# Side-chain edits to a minibinder against dUTP diphosphatase

The target, dUTP diphosphatase: MKVKLVSEYAQLPTRGKVNSDLPQVSAGLDLYCPFSVTIPADSKRQIPLGVAVEIPQNHMGLLTPRSSMSKTPLRCANSVGIIDEDYRGEISIVYENVSCKDYTIARGDRIAQLIIVPIKLVDVVEVDELTATERGSGGYGSTGK

The starting design, a 63-residue minibinder: GSNEYISYEEELHMQRLFQILRSSKEEMSPEAFEEVLDIVYDAHKQANPAMAEKNADFVDKIR

In silico complex, binder last:
Amino acid sequence: MKVKLVSEYAQLPTRGKVNSDLPQVSAGLDLYCPFSVTIPADSKRQIPLGVAVEIPQNHMGLLTPRSSMSKTPLRCANSVGIIDEDYRGEISIVYENVSCKDYTIARGDRIAQLIIVPIKLVDVVEVDELTATERGSGGYGSTGK
Amino acid sequence: GSNEYISYEEELHMQRLFQILRSSKEEMSPEAFEEVLDIVYDAHKQANPAMAEKNADFVDKIR
Repeated sequence: MKVKLVSEYAQLPTRGKVNSDLPQVSAGLDLYCPFSVTIPADSKRQIPLGVAVEIPQNHMGLLTPRSSMSKTPLRCANSVGIIDEDYRGEISIVYENVSCKDYTIARGDRIAQLIIVPIKLVDVVEVDELTATERGSGGYGSTGK
Repeated sequence: GSNEYISYEEELHMQRLFQILRSSKEEMSPEAFEEVLDIVYDAHKQANPAMAEKNADFVDKIR
């Protein structure tokens, strides 16, 4: 996957490892915060991650928090973002600090992950009839076969 | 960077995402699909536990 670094301290995404010493790898690419940012108590911040990506053809990007973020007072405001294959802008994530104390993300912290998932792109075609199936929809156009 | 990837209500967004993942299952190894599904559902549960519980049966069916 092609990646462009668009800020001074941006880092290339890195493949995480499953919790083992074996050469197995995680589905997600870890994304680094390119600057230190303090998110005040009970507030939100959009955090630019310093990277833009070229999603492979017939794929989408999923932008999620890393599991380690569940141990912080930060919550991702949008749960899971979808990055379309033609998006070339900087990737950003919105975090809300749900605590009564300020929270600081340090430069170089891995605060998100990008997952590349294949998708089926279909054309919409109007038809008069649908193909019958053996599975049956119960009383629903049963073939009687 | 803009918020271009979020323009819909969260419930509709997550239901569509789970449907897209179901259709992508055959393009992935079983291990990769299960890992991705777990990551997406855990993020959904963390952000909105009540809505995630509502979607739990559908997620189990596509697993």

Nobody has measured binding here, so every structure and every outcome below is a computed prediction.

The binder meets the target mainly through two helices. Helix 1 runs past target S79, over a hydrophobic patch formed by V80, I82 and M60, and on to P118 and K120. Helix 2 starts beside the target loop carrying S26 and A27, crosses I115 and T64, and reaches S70 and S79. Each mutant is made from the best design so far, called the reference, and compared with it. All edits are in the binder.

## The N-terminal end and the surface around target S79 and V80

N3S shortens a polar residue early in helix 1 that has no stable contact with the target. The edit is predicted to be tolerated, and the starting design remains the reference. Serine finds no steady partner either, which probably explains the indifference.

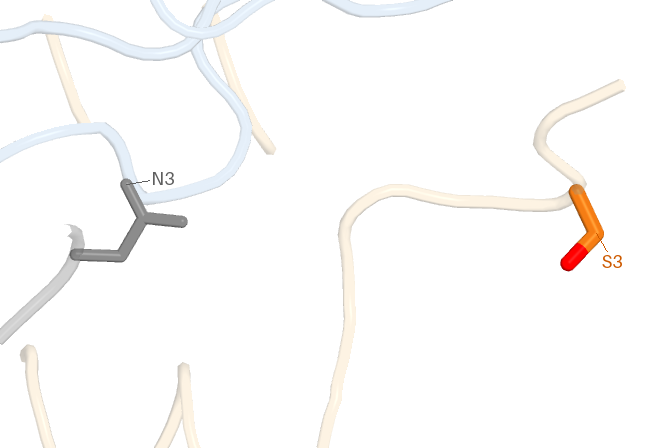
N3S with the old binder overlaid on the new pose, the old side chain gray and the new one orange; target residues, blue in close-ups, are too distant to appear here. Dashes in these pictures mark polar contacts in a single prediction; the text goes by what most predictions agree on, which may be fewer bonds.

Q46S trims a helix 2 glutamine that rests against target S70. The mutant scores about level with the reference and is not kept. The serine only grazes target R75, while the pose shifts and binder V40 settles against target V80. That new hydrophobic contact may offset the lost packing.

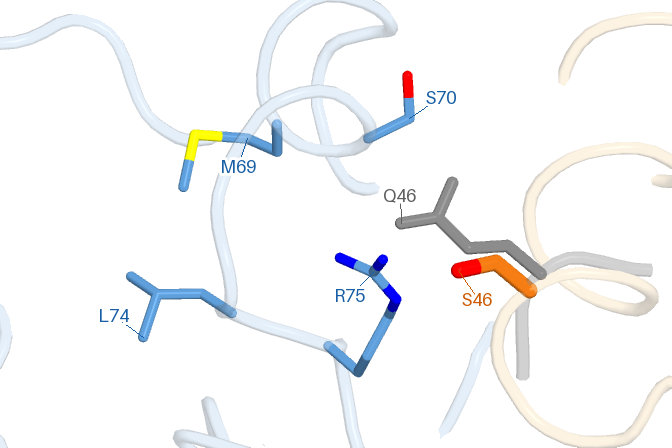
Q46S beside target M69, S70, L74 and R75.

A47R puts a long, positively charged side chain in place of a helix 2 alanine that touches target S79. The modelled interface improves, and this mutant becomes the reference. Arginine still lies against S79, but it also hydrogen bonds to the backbone of target A77 and forms a salt bridge with target E96. Reaching polar partners unavailable to a methyl group likely outweighs the accompanying loss of contact between binder M14 and target V80.

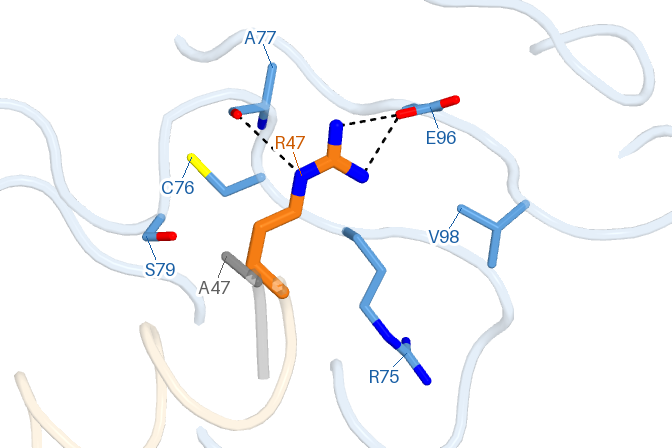
A47R among target R75, C76, A77, S79, E96 and V98.

L17F swaps in an aromatic ring for the helix 1 leucine that sits on target V80 and I82. It scores far below the reference and is dropped. The binder can no longer be placed with confidence, so there are no new contacts to interpret. One plausible reading is that the rigid ring is too bulky for the space between the helix and this patch.

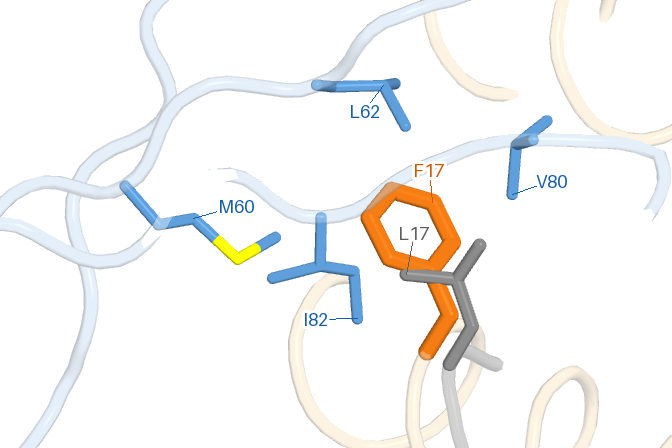
L17F facing target M60, L62, V80 and I82.

I6V removes a methyl group early in helix 1, from a residue with no lasting target contact. The prediction is essentially unchanged, and the reference keeps I6. Valine is just as uninvolved, suggesting that the interface hardly senses this small difference.

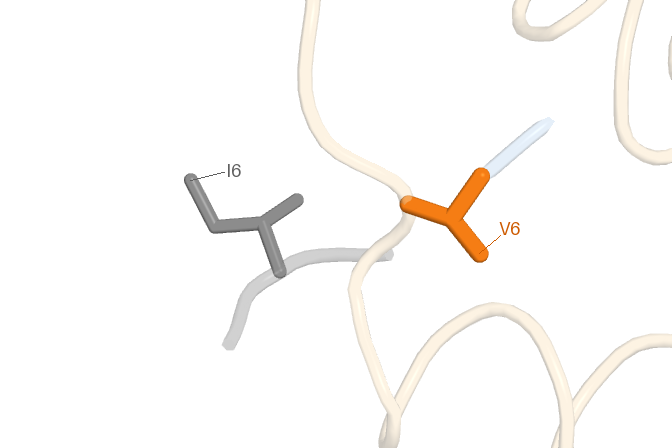
I6V with the old binder superimposed on the new pose and no target residue near enough to draw.

R47H replaces the arginine that engages target A77, S79 and E96. The mutant underperforms in silico, so arginine stays. Histidine hydrogen bonds to the backbone of target C76 and A77 and leans on A77 and S79, and binder L21 picks up target V117. The salt bridge, however, is gone. Histidine is shorter and mostly uncharged at neutral pH, and its new contacts apparently cannot make up for the pairing with E96.

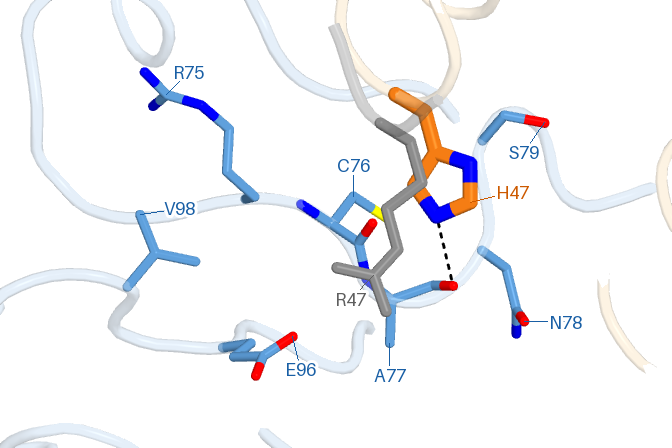
R47H with target R75 through S79, E96 and V98.

## Helix 1 along target N78 to I82

L17I exchanges the leucine on target V80 and I82 for its isomer. This edit is predicted to be advantageous and joins A47R in the reference. Isoleucine touches the same residues, so the contacts alone do not explain the gain. Its branch lies at the beta carbon, closer to the backbone, and that shape may suit the patch better.

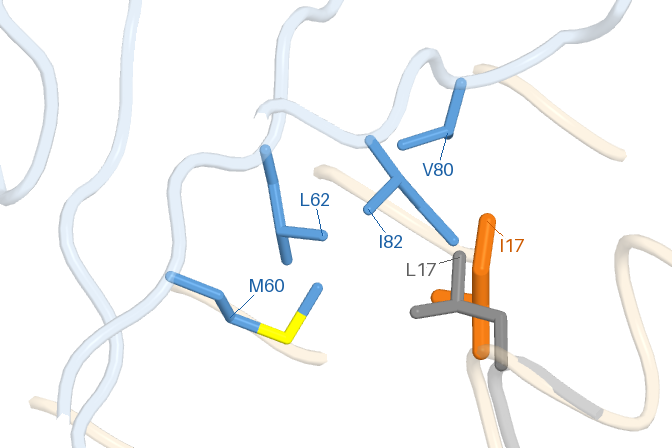
L17I against target M60, L62, V80 and I82.

E10M replaces a helix 1 glutamate, hydrogen bonded to target S79, with a flexible nonpolar side chain. The modelled interface neither improves nor deteriorates appreciably, and the edit is left out. Methionine gives up the hydrogen bond and lies against target N78 instead, which looks like an even trade.

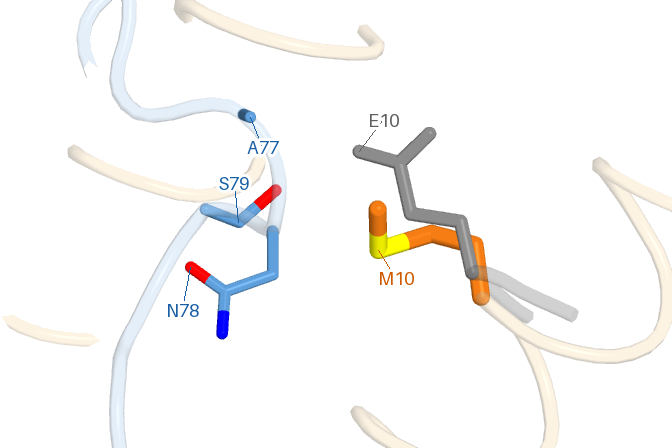
E10M near target A77, N78 and S79.

I17V shortens the isoleucine that covers target V80 and I82. The change is tolerated in the prediction, with I17 staying in the reference. Valine retains only I82, but binder V40 now meets V80 and may compensate. Valine is also beta-branched, so the result fits the idea that this position favors a compact residue branched near the backbone.

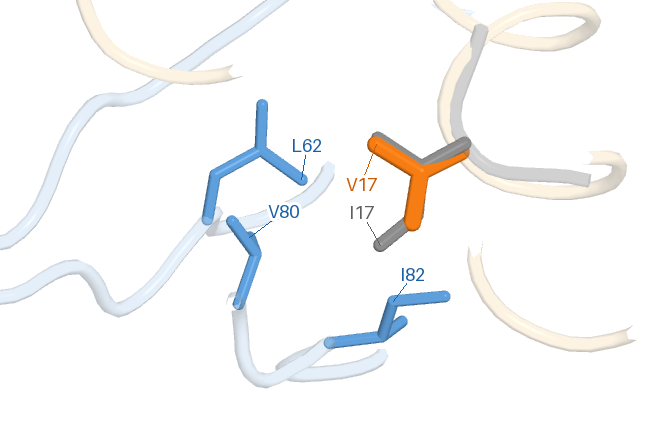
I17V with target L62, V80 and I82.

E10L puts a branched hydrophobic residue in place of the glutamate that hydrogen bonds to target S79. The mutant outperforms the reference in silico, and E10L is carried forward with L17I and A47R. Leucine nestles against target N78, while binder H44 on helix 2 now touches S79 and hydrogen bonds to it. Methionine also removes the charge and reaches N78 without a benefit, so those features seem insufficient. Leucine's shape may be what lets H44 take over at S79.

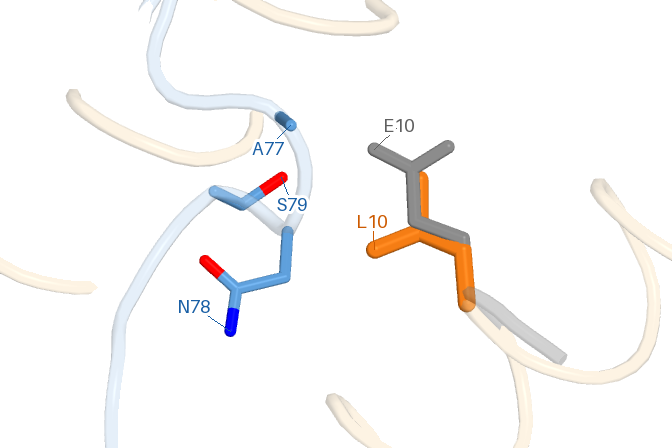
E10L alongside target A77, N78 and S79.

## The end of helix 1 at target P118 to K120

E27V changes a glutamate at the end of helix 1 that lies against target P118. It is predicted to be severely damaging and is discarded. Valine still touches P118, so the contacts leave the drop unexplained. Its weaker helix propensity or the loss of a negative charge near target K120 could matter, but both are conjecture.

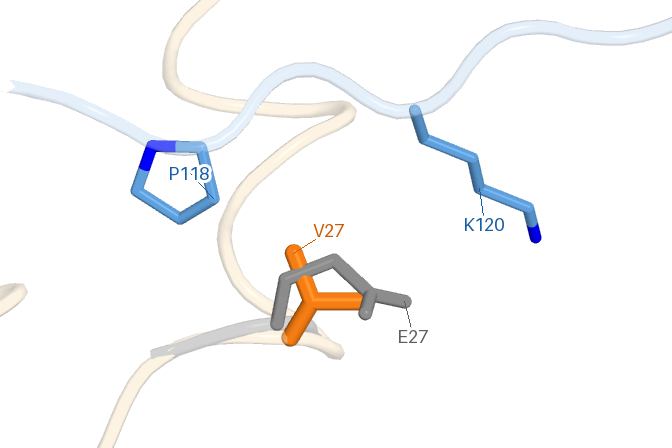
E27V next to target P118 and K120.

S24N enlarges a helix 1 serine that touches target P118 and hydrogen bonds to its backbone. The mutant scores on a par with the reference, which keeps S24. Asparagine contacts target I119 and bonds to the backbone of K120 instead, while binder E26 loses both its packing and its salt bridge with K120. The polar network seems to be rearranged for no net gain.

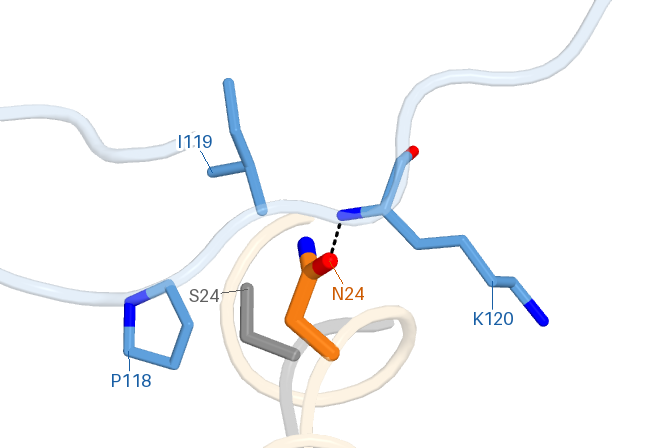
S24N with target P118, I119 and K120.

## The target-facing side of helix 2

R47Y substitutes an aromatic side chain for the arginine that touches target S79, bonds to the A77 backbone and pairs with E96. The modelled interface deteriorates sharply, and the edit is rejected. Tyrosine spreads along target R75 through S79, and binder A43 gains target P65, but the hydrogen bond and salt bridge disappear. Binder M14 also loses target S79 and V80, and binder E26 stops packing against K120. Broad surface contact appears to be a poor substitute for arginine's polar interactions.

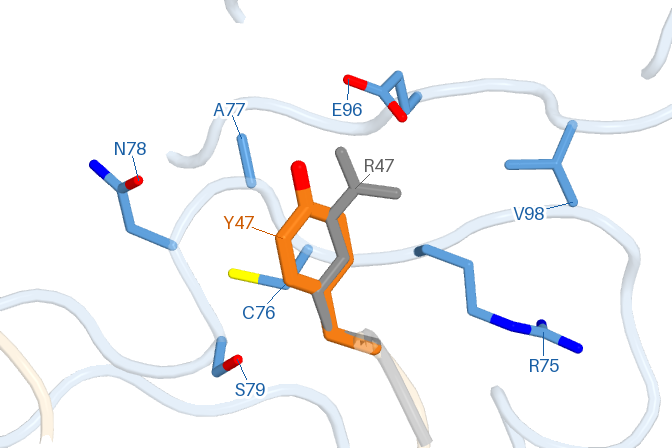
R47Y beside target R75 through S79, E96 and V98.

V40W places the largest side chain at a helix 2 position where valine only brushes target L62 and V80. The mutant underperforms heavily in silico, and V40 is retained. No reliable binding pose emerges. Light contact need not mean spare room, and tryptophan probably cannot fit here without disturbing the way the helices sit on the target.

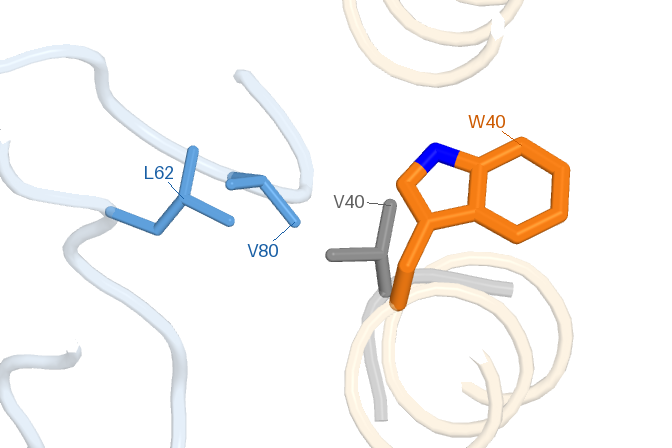
V40W facing target L62 and V80.

R47Q trades the arginine contacting target A77, S79 and E96 for a neutral amide. It scores far below the reference and is not adopted. Glutamine preserves the hydrogen bond to the A77 backbone and rests on A77 and S79, but makes no salt bridge. Elsewhere, binder E26 loses its packing against target K120, and the backbone hydrogen bond from binder Q46 to target R75 breaks. Alanine, histidine, tyrosine and glutamine all lack the E96 pairing and all trail arginine, which points to charge and reach as the likely advantage.

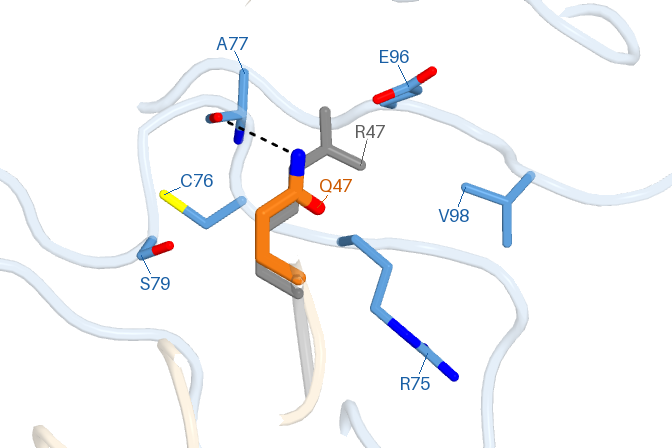
R47Q among target R75, C76, A77, S79, E96 and V98.

E35M replaces a glutamate early in helix 2 that lies against target S26 and A27 and hydrogen bonds to the A27 backbone. The predicted effect is neutral, leaving the reference as it is. Methionine merely skims that loop, while binder R47 adds packing against target A77. Either the hydrogen bond contributes little, as is common for exposed ones, or the added packing balances its loss.

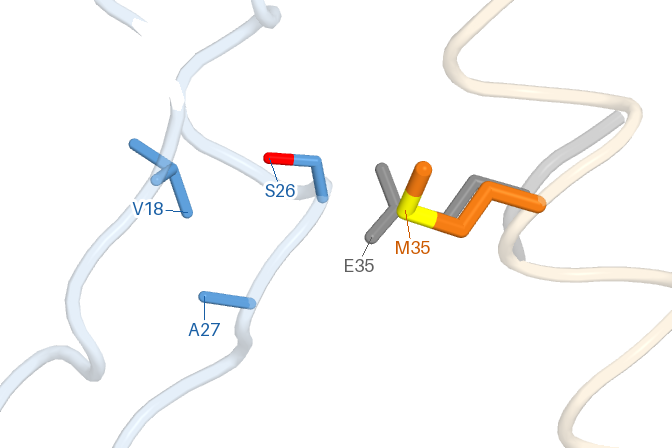
E35M near target V18, S26 and A27.

I39Y introduces a phenol ring where a helix 2 isoleucine sits on target T64 and I115. The edit is predicted to be damaging, and isoleucine stays. Tyrosine keeps I115 but exchanges T64 for target Q113. Binder A43 and R47 gain contact with target P65 and R75 respectively, while binder E26 loses its packing against K120. These scattered changes suggest that the larger ring nudges the binder into a less favorable fit.

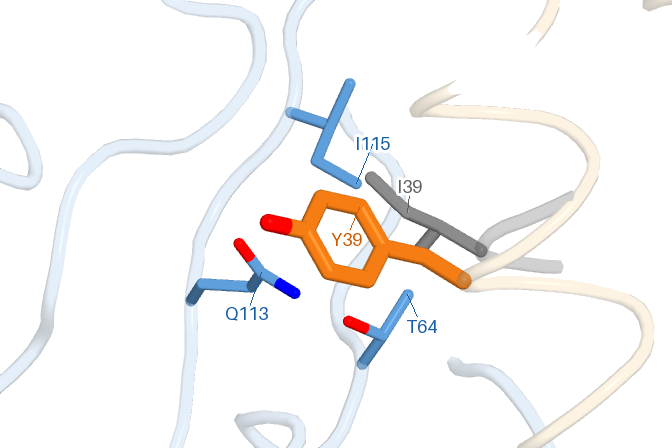
I39Y with target T64, Q113 and I115.

## The interface as a whole

The best design is E10L+L17I+A47R, which scores far above the starting design and has a confidently predicted interface.

Its sequence: GSNEYISYELELHMQRIFQILRSSKEEMSPEAFEEVLDIVYDAHKQRNPAMAEKNADFVDKIR

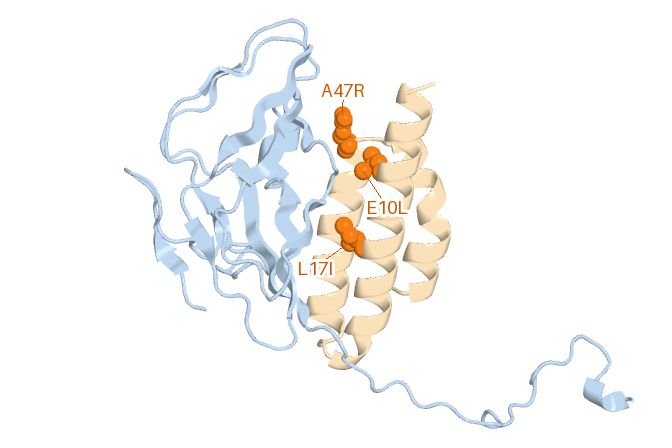
The whole final complex, with the target pale blue, the binder pale orange and the side chains of E10L+L17I+A47R as orange spheres.

Around the target's A77 to S79 loop, the predictions favor arginine at binder position 47, where it can both bond to the A77 backbone and pair with E96. They also favor leucine at position 10 against target N78, with binder H44 supplying the hydrogen bond to S79. Over target V80 and I82, the preference at position 17 is for a compact, beta-branched hydrophobic residue: isoleucine, or about equally valine.

Elsewhere, the predictions favor keeping binder I39 on target T64 and I115, a small residue such as valine at 40, and glutamate at 27 beside target P118. Binder H13, M14, I20, E26, M28 and V36 also line the modelled interface, though no edit tests them. Positions 3, 6, 24, 35 and 46 each accept the substitution tried. What the predictions argue against is aromatic bulk at 17, 39 or 40, valine at 27, and replacements at 47 that give up the salt bridge, even when they touch more of the target.